# Mutating a nanobody against KmtR

The target was KmtR, an HTH-type transcriptional regulator from Thiomonas sp.: MVAEETIELLRAMANRRRLILLSLLLDGEHNVSALQALSGHTQACVSQHLAVMRKARLVAAQRRGHSVVYRLQPQVAGAVRELLGACLAPT

The starting nanobody, numbered sequentially along its chain: QVQLVESGGGLVQAGGSLRLSCAASGSTSRVEYQGWYRQAPGKQRELVAAIMRDGRIFYADSVKGRFTLSRDNAKNTVYLQMNSLKPEDTAVYYCNVKYYLRYWGQGTQVTVSS

Backbone model:
Amino acid sequence: MVAEETIELLRAMANRRRLILLSLLLDGEHNVSALQALSGHTQACVSQHLAVMRKARLVAAQRRGHSVVYRLQPQVAGAVRELLGACLAPT
Amino acid sequence: QVQLVESGGGLVQAGGSLRLSCAASGSTSRVEYQGWYRQAPGKQRELVAAIMRDGRIFYADSVKGRFTLSRDNAKNTVYLQMNSLKPEDTAVYYCNVKYYLRYWGQGTQVTVSS
């Protein structure tokens, strides 16, 4: 049986821009400025998609002094890595 | 495939300098960005600096003004000049290249003693 939480998580992943951000977060923690720079999207766009992913418990925000960094939630990081690896890896 | 060779790490006293290099070999014509991450013991891996295909460079706030990233496109090599090093910069530094797939170097230890 597929839990409701799993469906919500998949819906939050089903977006090109969010997949790009998730792929960056697999590499390490990033603040919004870094995600903006590496993704090429506006700060508002990045912040909006981070909010969607945070609500779905894909990502967590953590305070570092006066700034906020984002990371993958540890309990989903492995599954995200496997999924993106399978979808992005050529044969 | 892309293969990365890192060099330049080591032990240095606080206030000193090191230069890291990362040479990429293989098919690199479509690289989206190249850069450096670091991971200190007990901490998560973090972005240090990256250079995008269009030449824009990003620096983490903790290293701005002290570290300089540069790229030699003819050699497919990026360099990280690290000046005014602090003990907090102690970490394994990883070269990273994004081209469709992510490619990572083996890591090079940088240790800054007080």

All structures and binding outcomes here were predicted by computer, and none was measured.

## Round 1: R to E at position 56

The binder's R56, in CDR2, only grazed target A37. Mutating it to E lowered the predicted affinity. The variant could not be placed reliably on the target, which so slight a contact did not explain.

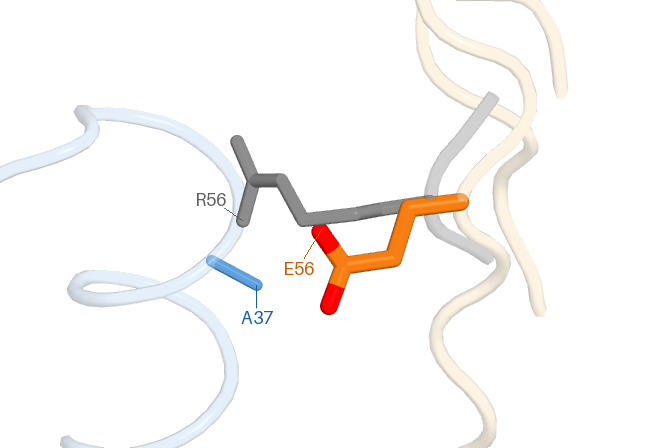
R to E at position 56, with the old side chain in gray, the new one in orange and target A37 in blue. Dashes in these pictures mark polar contacts in a single prediction; a bond that most other predictions lack is treated as absent in the text.

## Round 2: R to K at position 56, R to Y at position 102

R56 became K, and CDR3's R102 became Y. R102 had hydrogen-bonded to target S23 and formed a salt bridge with target D27. Under these mutations, predicted affinity fell sharply, and no dependable pose emerged. Losing the salt bridge was a plausible cause, though neither mutation was isolated.

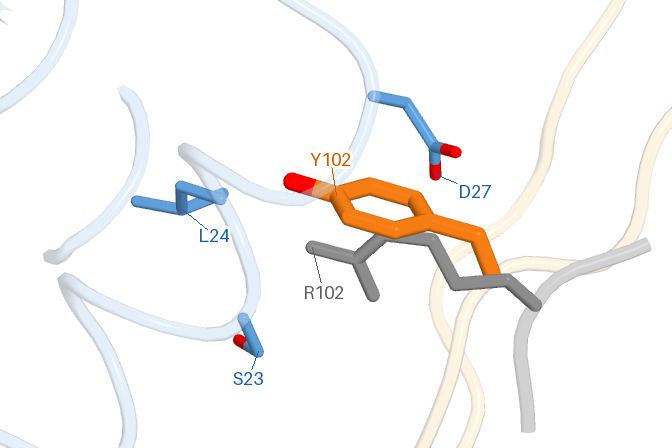
R to Y at position 102, with target S23, L24 and D27.

## Round 3: Y to H at position 33

CDR1's Y33 lay against target L24 and L38 and hydrogen-bonded to D27. The H variant was predicted to gain affinity and became the current lead.

H33 stayed against L38 and hydrogen-bonded to its backbone. The binder's M52 reached target A37, and K98 bonded to target S23, while R102 lost a bond to S23 and L101 left target P90. The smaller ring may have let neighboring residues settle closer.

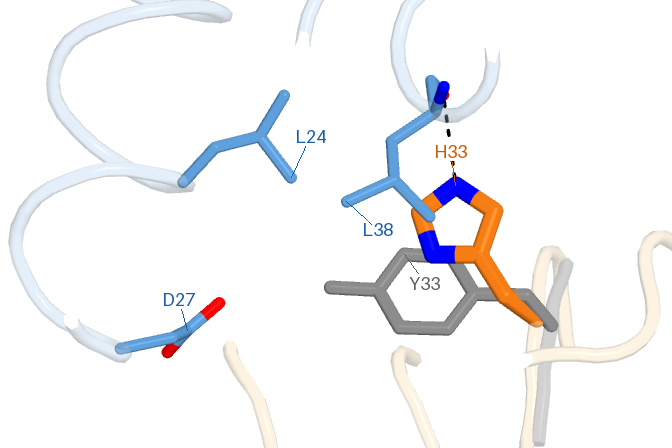
Y to H at position 33, with target L24, D27 and L38.

## Round 4: R to E at position 56, F to L at position 58

R56, at the edge of target A37, became E, while CDR2's F58, covering target S33, A34 and A37, became L. The pair was neutral for predicted binding and was not kept.

L58 touched A34, A37 and L38, E56 made no lasting contact, and the binder's M52 lost A37. Either E56 was tolerable in this background or L58 offset its cost.

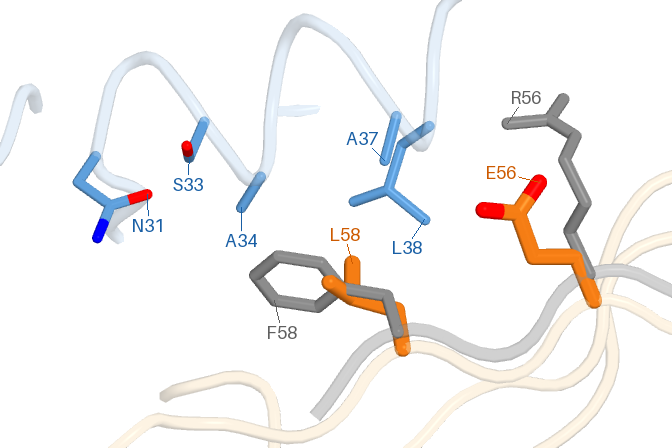
F to L at position 58 and R to E at position 56, with target S33, A34, A37 and L38.

## Round 5: H to L at position 33, R to K at position 102

H33, bonded to the backbone of target L38, became L, and R102, paired with target D27, became K. Introduced into the current lead, they produced a large loss in predicted binding and left no reliable pose. Leucine's side chain cannot hydrogen-bond, and lysine offers fewer bonding groups than arginine, so either could have been responsible.

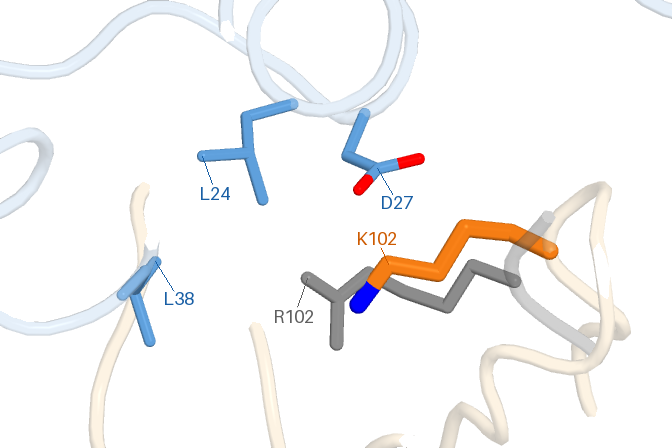
R to K at position 102, with target L24, D27 and L38.

## Round 6: F to N at position 58

F58 rested on the target helix at S33, A34 and A37. The N variant showed greatly reduced binding in the prediction, with no trustworthy placement. A polar amide probably suited this alanine-rich surface poorly.

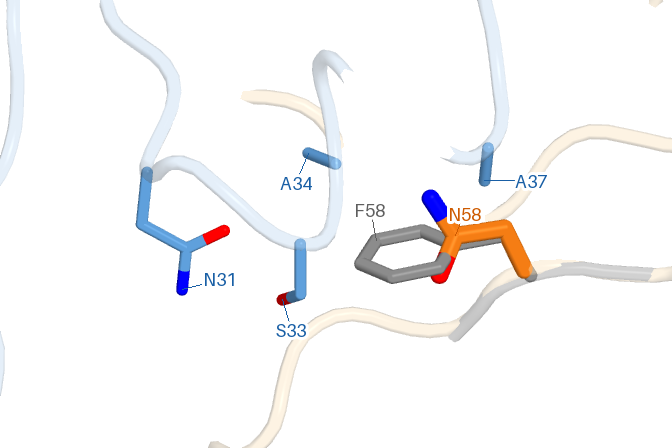
F to N at position 58, overlaid on the earlier design's pose, with target S33, A34 and A37.

## Round 7: F to W at position 58, R to Y at position 102

F58, on that same helix, became W, and R102, salt-bridged to target D27, became Y. With both mutations, predicted affinity fell.

W58 kept the helix contacts and hydrogen-bonded to target S33. Y102 touched target L24 and D27 but could not form a salt bridge. The binder's H33, R45 and K98 all lost bonds to the target backbone, suggesting that one or both rings disturbed the fit.

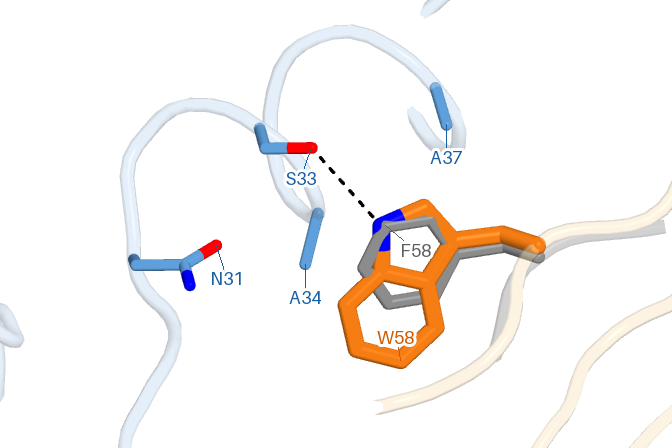
F to W at position 58, with target S33, A34 and A37.

## Round 8: R to L at position 56

R56 still only brushed target A37. Under the mutation to L, predicted affinity did not move, and the current lead stayed. L56 made no stable contact, so the arginine had apparently contributed little.

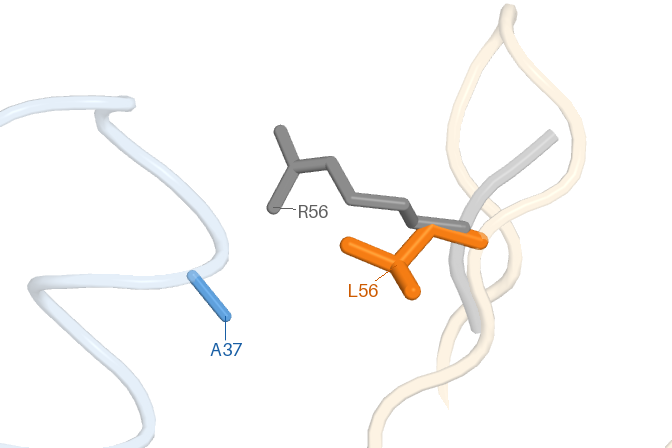
R to L at position 56, with target A37.

## Round 9: F to V at position 58

F58 spanned target S33, A34 and A37. The V variant was expected to gain affinity and became the current lead.

V58 touched only A34, but the interface shifted around it. The binder's L47 made a backbone hydrogen bond with target E29, D61 bonded to target N31, and M52 reached target L38, while K98 let go of target S23 and D27. A compact hydrophobic side chain probably let the framework approach the target loop.

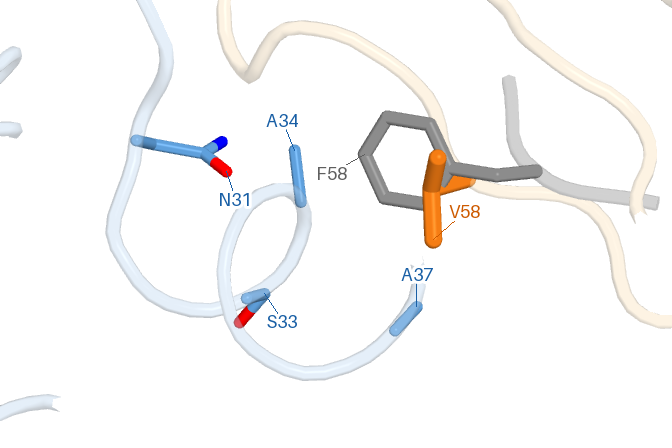
F to V at position 58, with target N31, S33, A34 and A37.

## Round 10: R to M at position 56

R56, with its marginal contact to target A37, became M. The mutation was neutral for predicted binding and was dropped. M56 did settle against A37, but this peripheral contact seemed to be worth little.

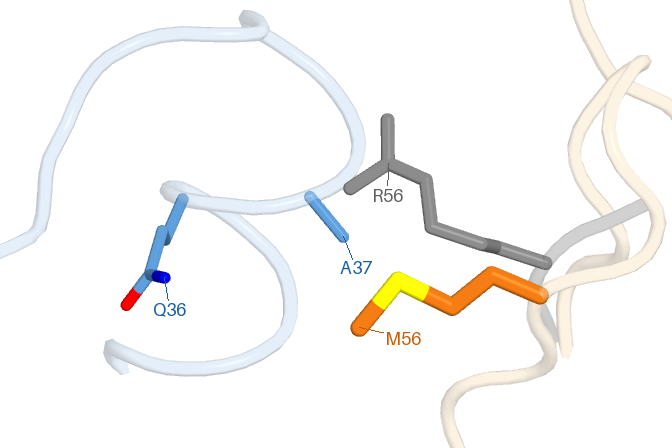
R to M at position 56, with target Q36 and A37.

## Round 11: R to E at position 102

R102 was hydrogen-bonded to target S23 and salt-bridged to D27. Introduced into the current lead, E produced a steep loss in predicted binding, and no credible pose remained. The likely reason was that an attraction to D27 had become a repulsion.

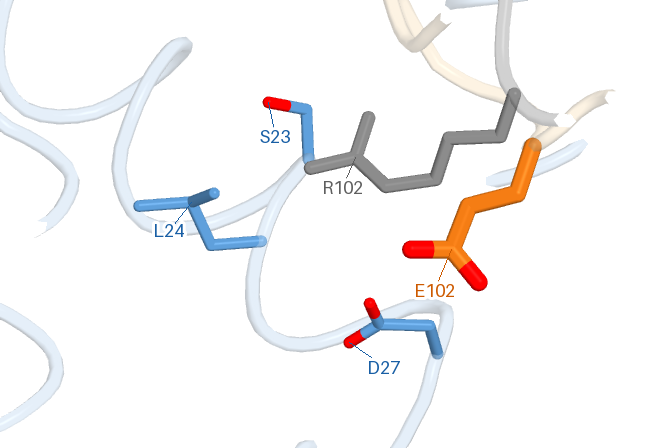
R to E at position 102, with target S23, L24 and D27.

## Round 12: A to G at position 50

CDR2's A50 was just within reach of target L38. The G variant showed reduced binding in the model. G50 had no persistent contact, and removing the methyl group may have left a gap or loosened the binder's strand.

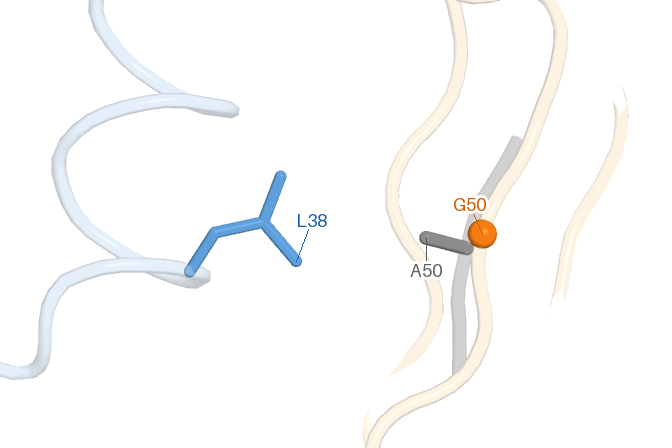
A to G at position 50, with target L38.

## Round 13: V to A at position 58

V58 sat against target A34. When it was trimmed to A, predicted affinity fell.

A58 touched A34 and L38, the binder's R56 bonded to the backbone of target A37, and K98 reached target S23 and L24. These additions did not explain the loss, though alanine may have buried too little surface.

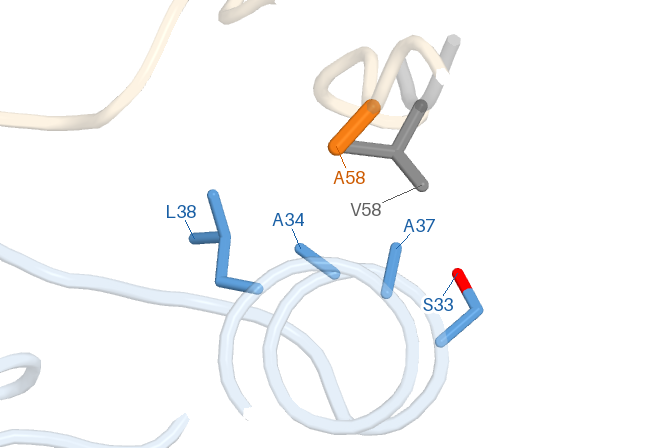
V to A at position 58, with target A34, A37 and L38.

## Round 14: V to W at position 58

V58, touching only target A34, became W. Under this mutation, computed affinity moved downward.

W58 covered target S33, A34 and A37 and bonded to S33. The binder's K98 regained target S23 and D27, and Y100 reached target A89. However, the L47, M52 and D61 contacts that had arrived with valine disappeared, suggesting that the large ring held that region away.

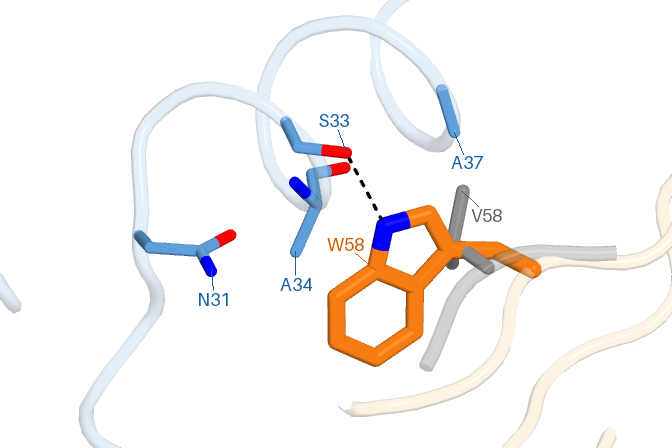
V to W at position 58, with target N31, S33, A34 and A37.

## Round 15: V to T at position 58

V58, on target A34, became the similarly shaped T. This variant was predicted to lose affinity.

T58 shifted to target A37 and L38, and the binder's K98 engaged target S23, L24 and D27. As with asparagine, a polar group probably fitted this greasy patch less well.

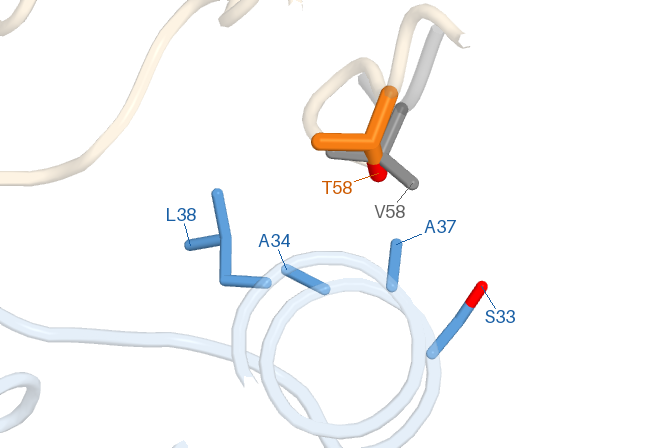
V to T at position 58, with target A34, A37 and L38.

## Round 16: Y to K at position 100, L to I at position 101

In CDR3, Y100, which lay against target P90, became K, and L101, which had no stable contact, became I. The pair helped predicted binding and became the current lead.

I101 took over the P90 contact, while K100 held none. The binder's Y59 gained a backbone hydrogen bond to target N31, and R102 nestled against target S23. CDR3 may have seated better, but neither mutation could be credited alone.

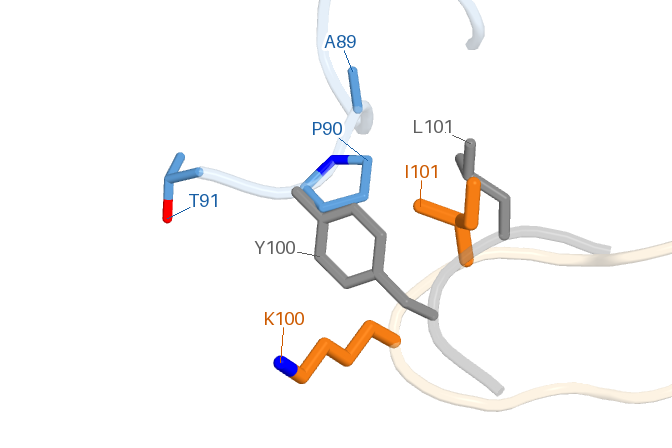
L to I at position 101 and Y to K at position 100, with target A89, P90 and T91.

## Round 17: K to R at position 98

CDR3's K98 had no lasting target contact by then. Introduced into the current lead, R produced no net change in predicted binding and was not kept.

R98 bonded to target S23 and formed a salt bridge with D27, while R102 traded packing against S23 for a bond to its backbone. Since R102 already engaged both residues, another arginine was perhaps redundant.

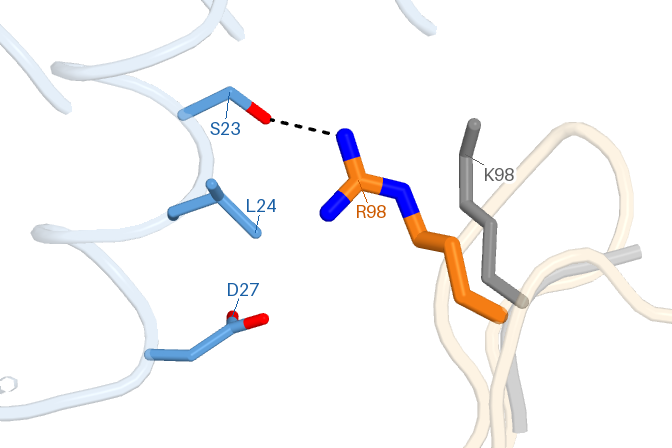
K to R at position 98, with target S23, L24 and D27.

## Round 18: S to F at position 29

CDR1's S29 did not engage the target. The F variant showed essentially unchanged predicted binding and was set aside. F29 made no stable contact either, apparently being too far away.

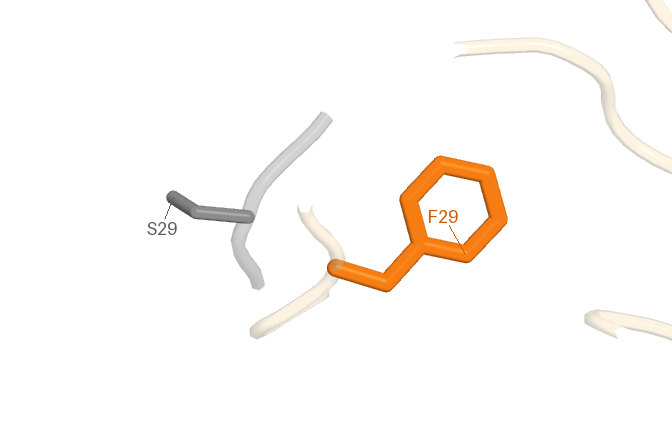
S to F at position 29, with no target residue close enough to be drawn.

## The resulting design

The best design came from round 16 and carried H33, V58, K100 and I101. It had a confidently modelled interface and was predicted to bind far better than the starting nanobody.

Its sequence was: QVQLVESGGGLVQAGGSLRLSCAASGSTSRVEHQGWYRQAPGKQRELVAAIMRDGRIVYADSVKGRFTLSRDNAKNTVYLQMNSLKPEDTAVYYCNVKYKIRYWGQGTQVTVSS

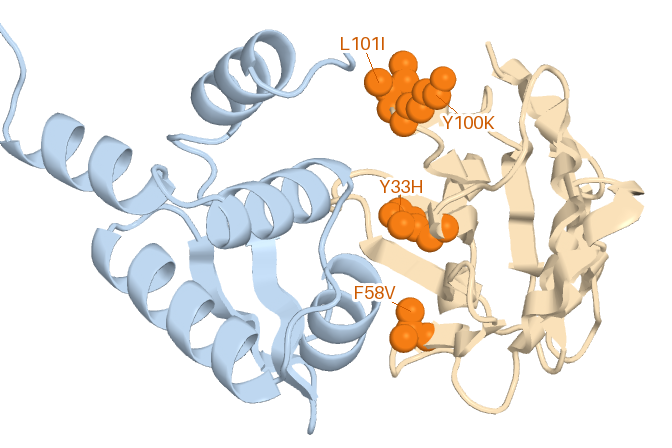
The final complex, with the target in pale blue, the binder in pale orange and the side chains that differ from the start as orange spheres.

## What this target wants from a binder

The predictions favored arginine at binder position 102, facing target S23 and D27. Every variant replacing it did worse, although only the charge reversal was tested alone.

Against the target helix from A34 to L38, they favored modest side chains: histidine over tyrosine at binder position 33, alanine over glycine at 50, and valine at 58, with M52 alongside. Position 58 was best kept compact and hydrophobic, avoiding aromatic rings, polar groups and a side chain as small as alanine. Near target P90, K100 and I101 were favored as a pair.

The binder's Y37, Q44, R45, L47, Y59, D61 and W104 held the target stretch from D27 to N31, partly through backbone hydrogen bonds. They were never mutated, so their side-chain preferences remained untested. Mutations at binder positions 29, 56 and 98 offered no predicted gain, and extra contacts alone were a poor guide to improvement.